Student: The target is Protein E6 from Firstpapillomavirinae: MDDPEDVWKDYSFLSTCPCRFCSARLSRLDLVGFRDKKWRLIWRNGRPFAACAACVRALLFIERTTYPTVWKSIKQVEELEGKPICKIHVTCTYCGCVLGKDELLLKAWEGRSLRRVRNRWCGSCFDCNHPDPDPEAKTSGKYHAEGETSESES

The starting minibinder is: PSEREAIREFLIEALQFAAEFRGLSPDETIREVKRELEKNDEKYEELIRILKRFFPHVFEKIIRQ

Structure prediction before any mutation:
Amino acid sequence: MDDPEDVWKDYSFLSTCPCRFCSARLSRLDLVGFRDKKWRLIWRNGRPFAACAACVRALLFIERTTYPTVWKSIKQVEELEGKPICKIHVTCTYCGCVLGKDELLLKAWEGRSLRRVRNRWCGSCFDCNHPDPDPEAKTSGKYHAEGETSESES
Amino acid sequence: PSEREAIREFLIEALQFAAEFRGLSPDETIREVKRELEKNDEKYEELIRILKRFFPHVFEKIIRQ
């Protein structure tokens, strides 16, 4: 019972906590979004801290620009994790929400790739609707072959 | 405290909070990020642009000392 769920049920208490980064008062939507992502409050001197939605987006941006990024096709992700994509925990690159089954299945149908940042898989959710950057710019323009047997490597 | 050092400290703290919010263990990669920010001016300038865009109040505080 180390989970702070009782704290999450008291929004009047949580509304007294400013965002750790911008000091703005946390809205109900900020707190709901934070909890729905399964993110933990940070406790210092008995006080909980969280981050508003804008600062969450900023933190994720800092993270993906400072940590190494690895791109894998969904088939490769399934091979690496040993399970189908709908059972793999994937979060949104931009807002951190957990991607649902239909979001993941659509990405698989579209042949999209996911990126791995800081030991987590991520891709764009429906709400953010941001195209992920193409990790392999199509400047070569010669990808044409059915002979594309990438020399897969370990 | 130099401006560059203060910016690095803030960015490292932000990365620590991003991990703590998600219950992730501290990772050794943070040391490599610190080192890269120290010796790679291009990467450092990129992160300054990010700080100005997303945390302008913090950036102003740092550069004014």
């Amino acid at each position: 019972m180390d989970d702070p769920e009782d704290v999450w049920k008291d929004y009047s208490f949580l509304s007294t906590c400013p965002c750790r980064f911008c000091s703005a008062r946390l809205s109900r939507l900020d707190l709901v979004g934070f909890r729905d992502k399964k993110w933990r409050l940070i406790w210092r001197n008995g006080r909980p801290f969280a981050a508003c939605a804008a600062c969450v987006r900023a933190l994720l941006f800092i993270e993906r620009t400072t940590y190494p990024t690895v791109w894998k096709s969904i088939k490769q992700v399934e091979e690496l994790e040993g399970k189908p994509i709908c059972k793999i925990h994937v979060t949104c690159t931009y807002c951190g929400c957990v991607l649902g089954k239909d979001e993941l299945l659509l990405k698989a149908w579209e042949g999209r790739s996911l990126r791995r940042v800081r030991n987590r898989w991520c891709g764009s959710c429906f709400d953010c609707n941001h195209p992920d950057p193409d990790p392999e710019a199509k400047t070569s323009g010669k990808y044409h072959a059915e002979g594309e047997t990438s020399e897969s490597e370990s | 405290p130099s401006e560059r050092e203060a910016i690095r400290e803030f960015l490292i703290e932000a990365l620590q909070f991003a991990a703590e919010f998600r219950g992730l263990s501290p990772d050794e990669t943070i040391r490599e990020v610190k080192r890269e920010l120290e010796k790679n001016d291009e990467k450092y300038e990129e992160l300054i642009r990010i700080l100005k865009r997303f945390f302008p109040h913090v950036f102003e505080k740092i550069i004014r000392q």

Tutor: All structures and binding outcomes here are computed predictions, with nothing measured.

Student: The first trial is A14W+L15E+E20W, in the binder's first helix. A14 grazes the target's F21 and L59, L15 packs on its I62, E63 and Y67, and E20 forms a salt bridge with its R44. What happens?

Tutor: This is expected to be a much weaker binder, in a different pose. W14 reaches the target's F21, L59 and L60, and W20 its R40. E15 pairs with the target's R118 but sits near its E63. Charge repulsion and the lost R44 bridge may both contribute.

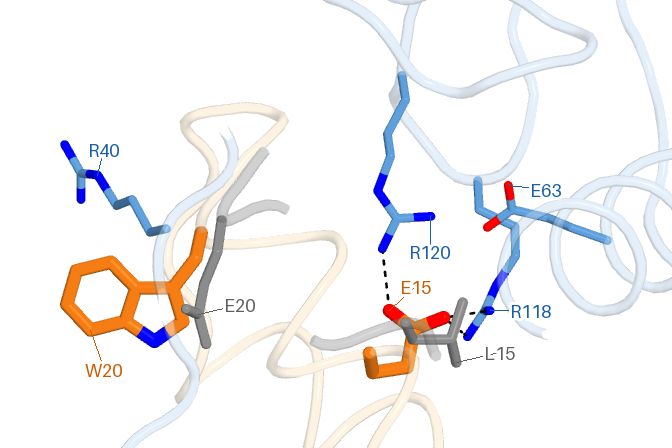
L15E and E20W near the target's R40, E63 and R118, with the old binder overlaid on the new pose (old side chains gray, new orange, target residues blue). The close-ups each come from a single predicted structure, whose polar contacts are dashed; the text follows the consensus of the predictions, so the two can differ.

Student: Back on the starting design, what about R22I+V58M? R22 bridges to the target's E63 and packs on W39 and R120, while V58 skims the target's F21.

Tutor: Expect a weaker binder. I22 rests on the target's G96 and R120, and M58 stays marginal. Losing the salt bridge may matter, as may lost packing on the target's Y67.

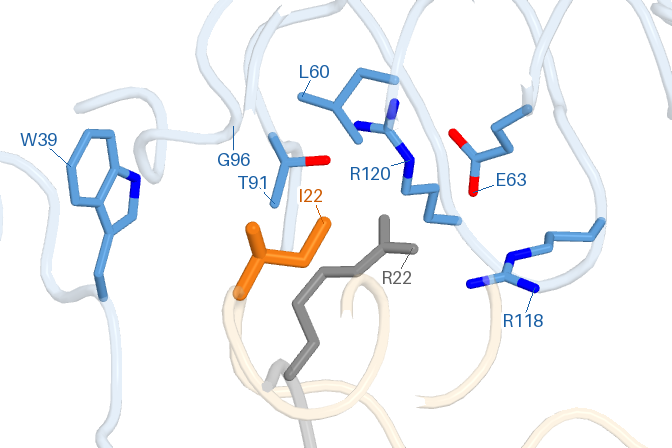
R22I beside the target's W39, E63, G96 and R120.

Student: And F21R+F54V? The binder's F21 sits in a target pocket including F34, W39, I42 and L59. F54, in the third helix, covers the target's A58 and F61.

Tutor: A much weaker binder is predicted, with no reliable placement. Burying a charge in a greasy pocket is probably costly, and valine offers less surface than phenylalanine.

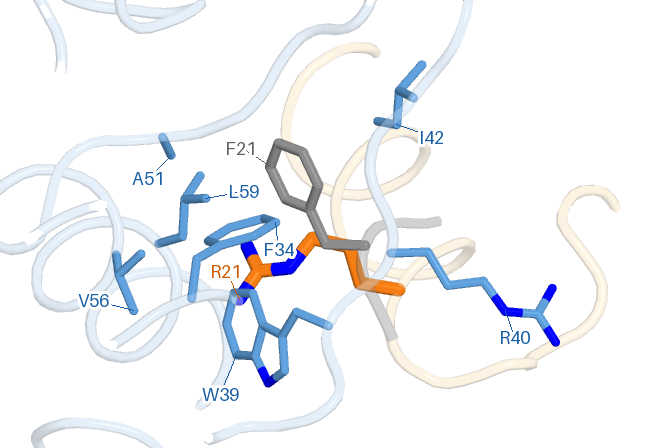
F21R overlaid on the earlier pose, among the target's F34, W39 and I42.

Student: Next is L15R+F17M+L24K. L15 lies against the target's I62, E63 and Y67, F17 against its R20, F21 and I42, and loop residue L24 brushes its R118 and R120.

Tutor: It is expected to be a far weaker binder, and its position is uncertain. Two added positive charges near the target's arginines could be responsible, as could the lost ring.

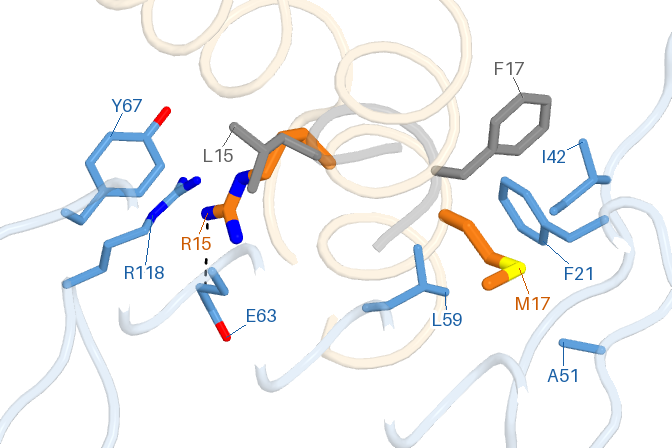
L15R and F17M with the target's F21, I42, E63 and R118.

Student: How about F10Y+L15F+E20I? F10 touches the target's F21, L15 its patch around I62, and E20 its I42 and R44.

Tutor: The prediction is a much weaker binder without a trustworthy pose. Isoleucine cannot keep the R44 salt bridge, but no single change can be blamed.

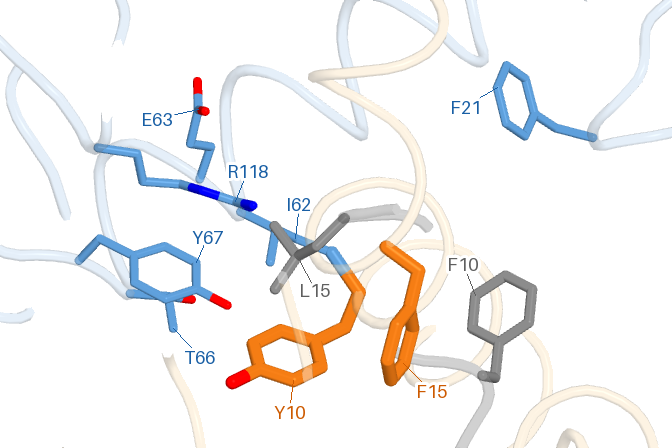
L15F and F10Y with the target's F21, I62 and Y67.

Student: Then F17I+F21Y? The old rings meet the target's I42, with F17 also on its R20 and the binder's F21 in its pocket.

Tutor: Again, a far weaker binder is expected. I17 keeps the same partners, but Y21 retains only the target's F34, W39 and I42 and loses a backbone hydrogen bond to its R40. The hydroxyl may keep the ring from seating.

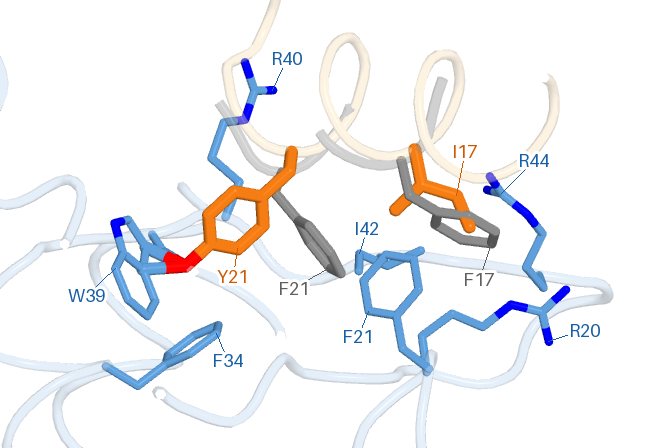
F21Y and F17I near the target's F34, W39, R40 and I42.

Student: What of L15D+L24A+T29M? L15 and the second helix's T29 both lean on the target's Y67, and L24 is just within reach of its R118 and R120.

Tutor: No dependable pose emerges, and it is predicted to be a much weaker binder. Aspartate would plausibly sacrifice hydrophobic packing and repel the target's E63.

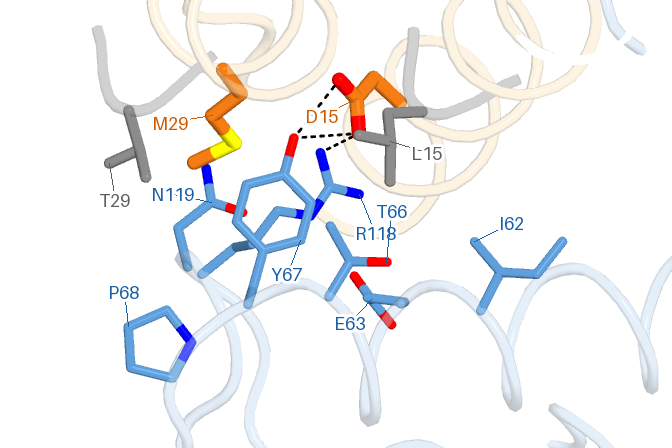
L15D and T29M near the target's E63, Y67 and R118.

Student: And F17H+F21D, replacing the two rings that touch the target's F21 and I42?

Tutor: That gives an expected much weaker binder, with no convincing placement. Both replacements are more polar, which likely suits this hydrophobic surface poorly.

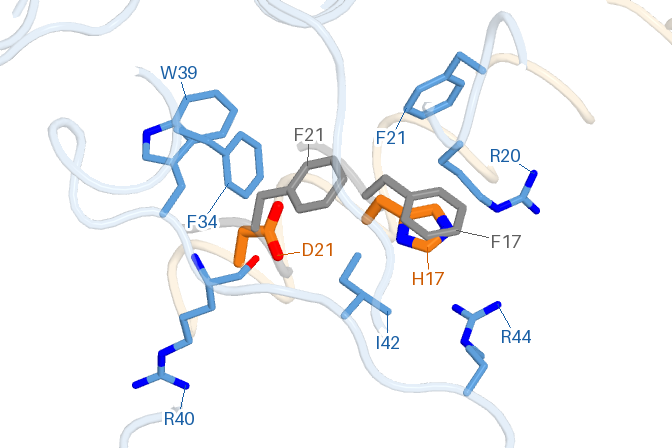
F21D and F17H overlaid on the earlier pose, by the target's F21, F34 and W39.

Student: Now E13R+F21A. E13 pairs with the target's R20, and the binder's F21 fills the pocket by the target's W39.

Tutor: This is expected to be about as strong a binder as the start, which remains the current lead. R13 faces a like charge in the target's R20. A21 keeps the target's W39 and the R40 backbone bond, while the binder's F17 gains the target's F34, W39 and A50. That ring may compensate, so position 21 apparently need not be aromatic.

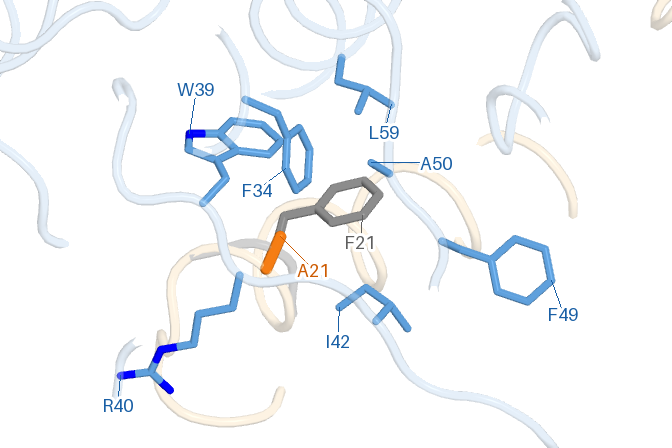
F21A among the target's F34, W39, R40 and I42.

Student: What about L15W+T29F, where both old residues pack on the target's Y67?

Tutor: A far weaker binder is expected, with an unresolved pose. Two bulky rings might crowd the same spot.

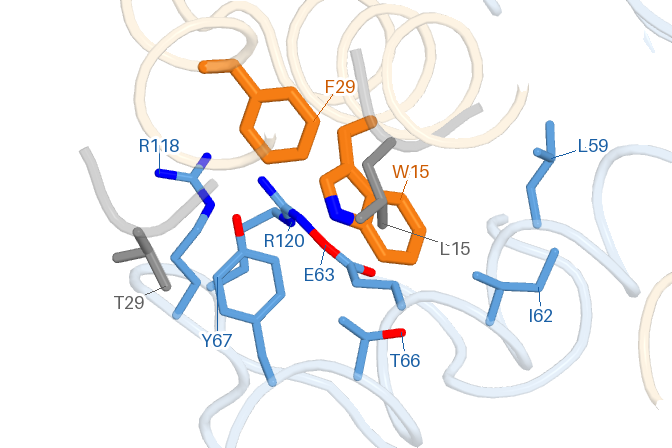
L15W and T29F around the target's I62, T66 and Y67.

Student: Next, F21L+K43L. The binder's F21 occupies the pocket, and K43, in the third helix, hydrogen-bonds to the backbone of the target's T65.

Tutor: This is expected to be a much stronger binder and becomes the current lead. L21 packs on the target's F34, W39, I42 and V56 and keeps the R40 backbone bond, while L43 packs on its T65. The binder's F17 gains the target's F49 and A50, and E13 adds a bridge to its R44. Leucine may fill the pocket while leaving F17 room, though either change could drive the gain.

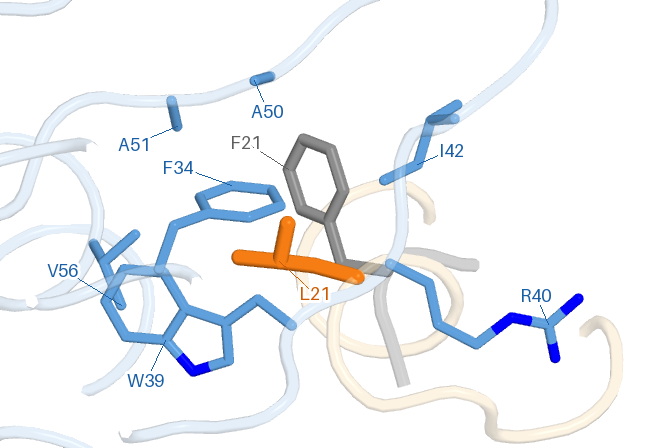
F21L with the target's F34, W39, I42 and V56.

Student: On that lead, how does L15Y+E20D+L24R fare? L15 contacts the target's I62, E63, T66 and Y67, E20 its I42 and R44, and L24 its R120.

Tutor: It is predicted to be a much weaker binder, and the pose shifts. Y15 hydrogen-bonds to the target's T66 and R24 meets its N119, but D20 holds nothing steadily and the binder's F17 loses packing. Aspartate may be too short for the R44 bridge.

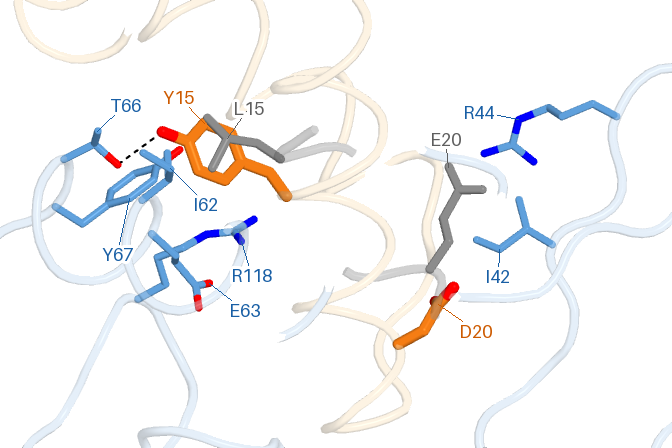
L15Y and E20D with the target's R44, T66 and Y67.

Student: And L15F+D27V? L15 sits on that same patch, while loop residue D27 hydrogen-bonds to the target's Y67 and pairs with its R118.

Tutor: Expect a far weaker binder. F15 keeps the packing partners but loses the backbone hydrogen bond to the target's R118, and V27 makes no lasting contact. Losing those polar links is a plausible cause.

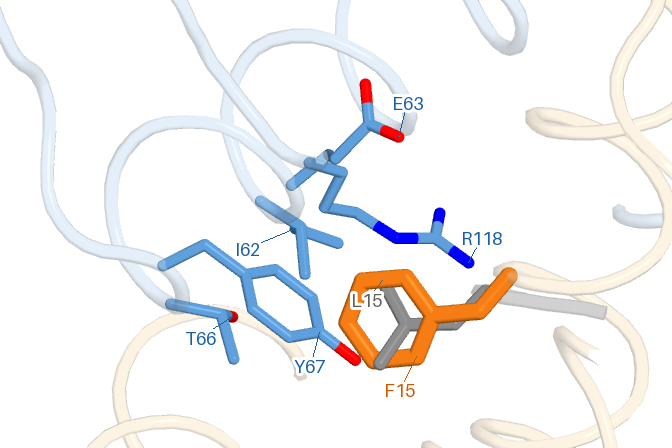
L15F against the target's I62, E63, T66, Y67 and R118.

Student: What about Q16E+R22F+V33I? Q16 grazes the target's R44 and R118, R22 pairs with its E63, and V33 rests on its T66 and Y67.

Tutor: A weaker binder is expected. E16 has no steady partner, and I33 keeps valine's contacts. F22 spreads over the target's W39, L60, T91, G96 and R120, yet that packing may not repay the lost salt bridge.

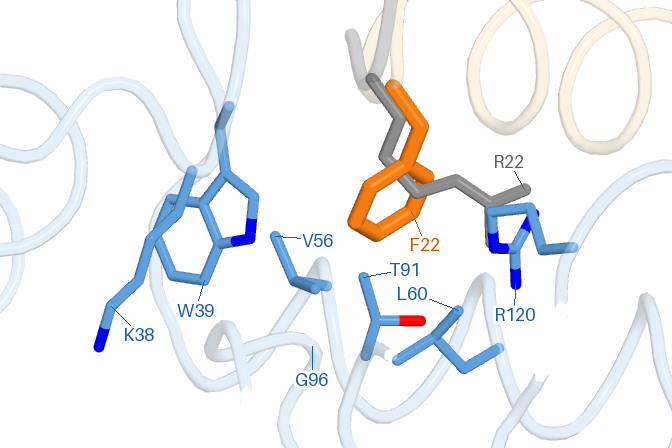
R22F among the target's W39, L60, T91 and R120.

Student: Then E20N+F54H+F55V? E20 bridges to the target's R44, F54 covers its A58 and F61, and F55 packs on its F21, C55, A58 and I62.

Tutor: This is predicted to be a much weaker binder. N20 loses its hold, H54 keeps only the target's F61, and V55 scarcely reaches its C55 and A58. Lost charge pairing and thinner hydrophobic cover probably add up.

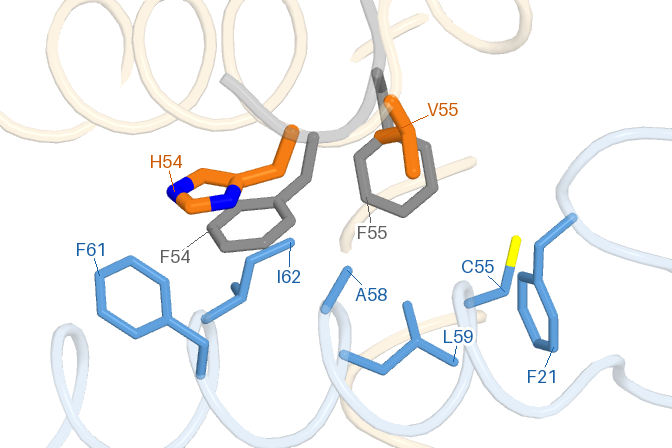
F55V and F54H by the target's C55, A58, F61 and I62.

Student: How about E13Q+L15F+A18L? E13 pairs with the target's R20 and R44, L15 lies on the patch around its I62, and A18 only brushes its L59, E63 and R118.

Tutor: The result is expected to be a stronger binder, and it takes over as the current lead. Q13 gives up both bridges. F15 adds packing on the target's R118 and keeps the backbone bond to it, while L18 packs on its W39, L59, L60 and E63. Filling the space beside alanine may explain the gain, though no change is isolated. L15F also appears in two weaker designs, so its companions seem to matter.

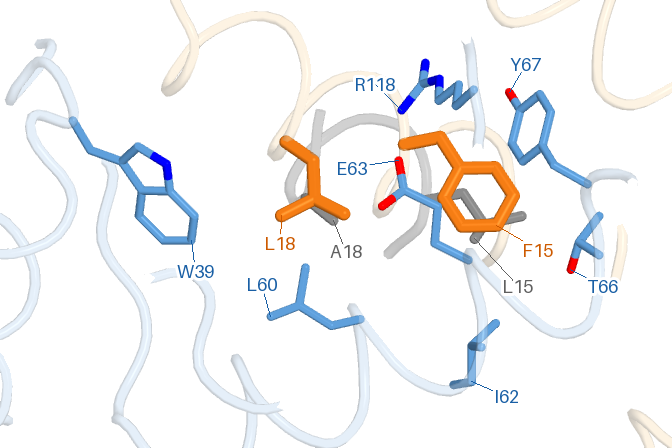
L15F and A18L with the target's W39, L60, E63 and R118.

Student: From there, what does F17G+L24F+F54Y do? F17 spans the target's R20, F21, F49, A50, A51 and L59, L24 skims its R120, and F54 covers its A58 and F61.

Tutor: A much weaker binder is predicted, with a shifted pose. F24 gains the target's H89, T91 and R120, but Y54 loses its A58 and G17 makes only glancing contact. Glycine likely leaves a cavity and loosens the helix.

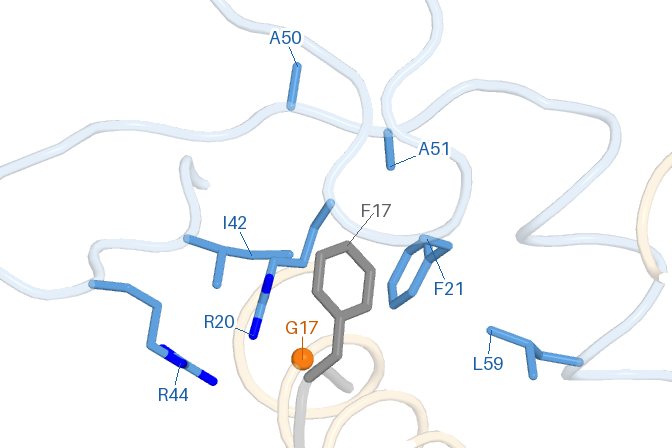
F17G near the target's R20, F21, A50 and L59.

Student: And A14E+Q16E+F17G? A14 lightly touches the target's F21 and L59, Q16 has no steady partner, and F17 makes that same broad contact.

Tutor: It too is expected to be a far weaker binder. E14 bridges to the target's R20 and packs on its F21 and L59, and E16 grazes its R44. The binder's F10 loses its packing, and nothing appears to replace the ring at 17.

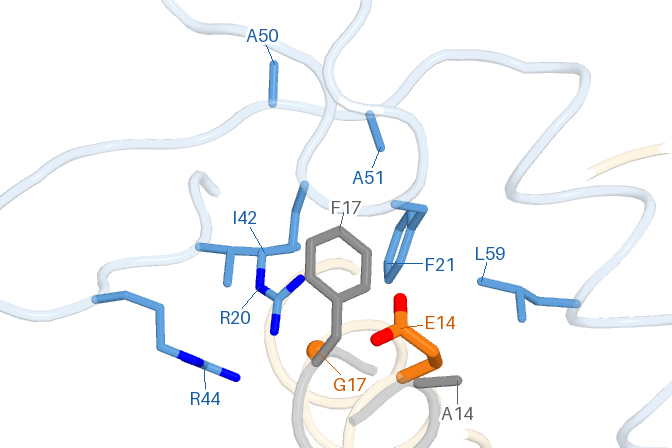
F17G and A14E with the target's R20, F21 and L59.

Student: Which design comes out best?

Tutor: The current lead, carrying F21L+K43L and E13Q+L15F+A18L, is expected to be a much stronger binder than the start: PSEREAIREFLIQAFQFLAELRGLSPDETIREVKRELEKNDELYEELIRILKRFFPHVFEKIIRQ

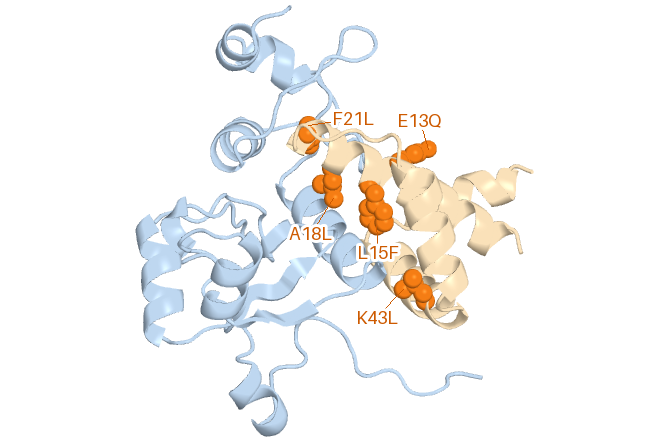
The final complex, target pale blue and binder pale orange, with side chains that differ from the start as orange spheres.

Student: So what does this target want from a binder?

Tutor: The predictions favor a hydrophobic face on the first helix: phenylalanine at 17 over the target's F21, F49 and A50, leucine at 21 by its F34 and W39, leucine at 18 on its L59 and L60, and phenylalanine or leucine at 15 by its I62 and Y67. The binder's L43, F54 and F55 extend that cover across the target's T65, F61 and A58.

They also favor keeping the binder's E20 and R22, paired with the target's R44 and E63, and probably D27. They disfavor charges at 15 or 21, glycine at 17, and smaller or more polar residues at 54 and 55. Since every trial combines changes, each single-position preference remains an inference.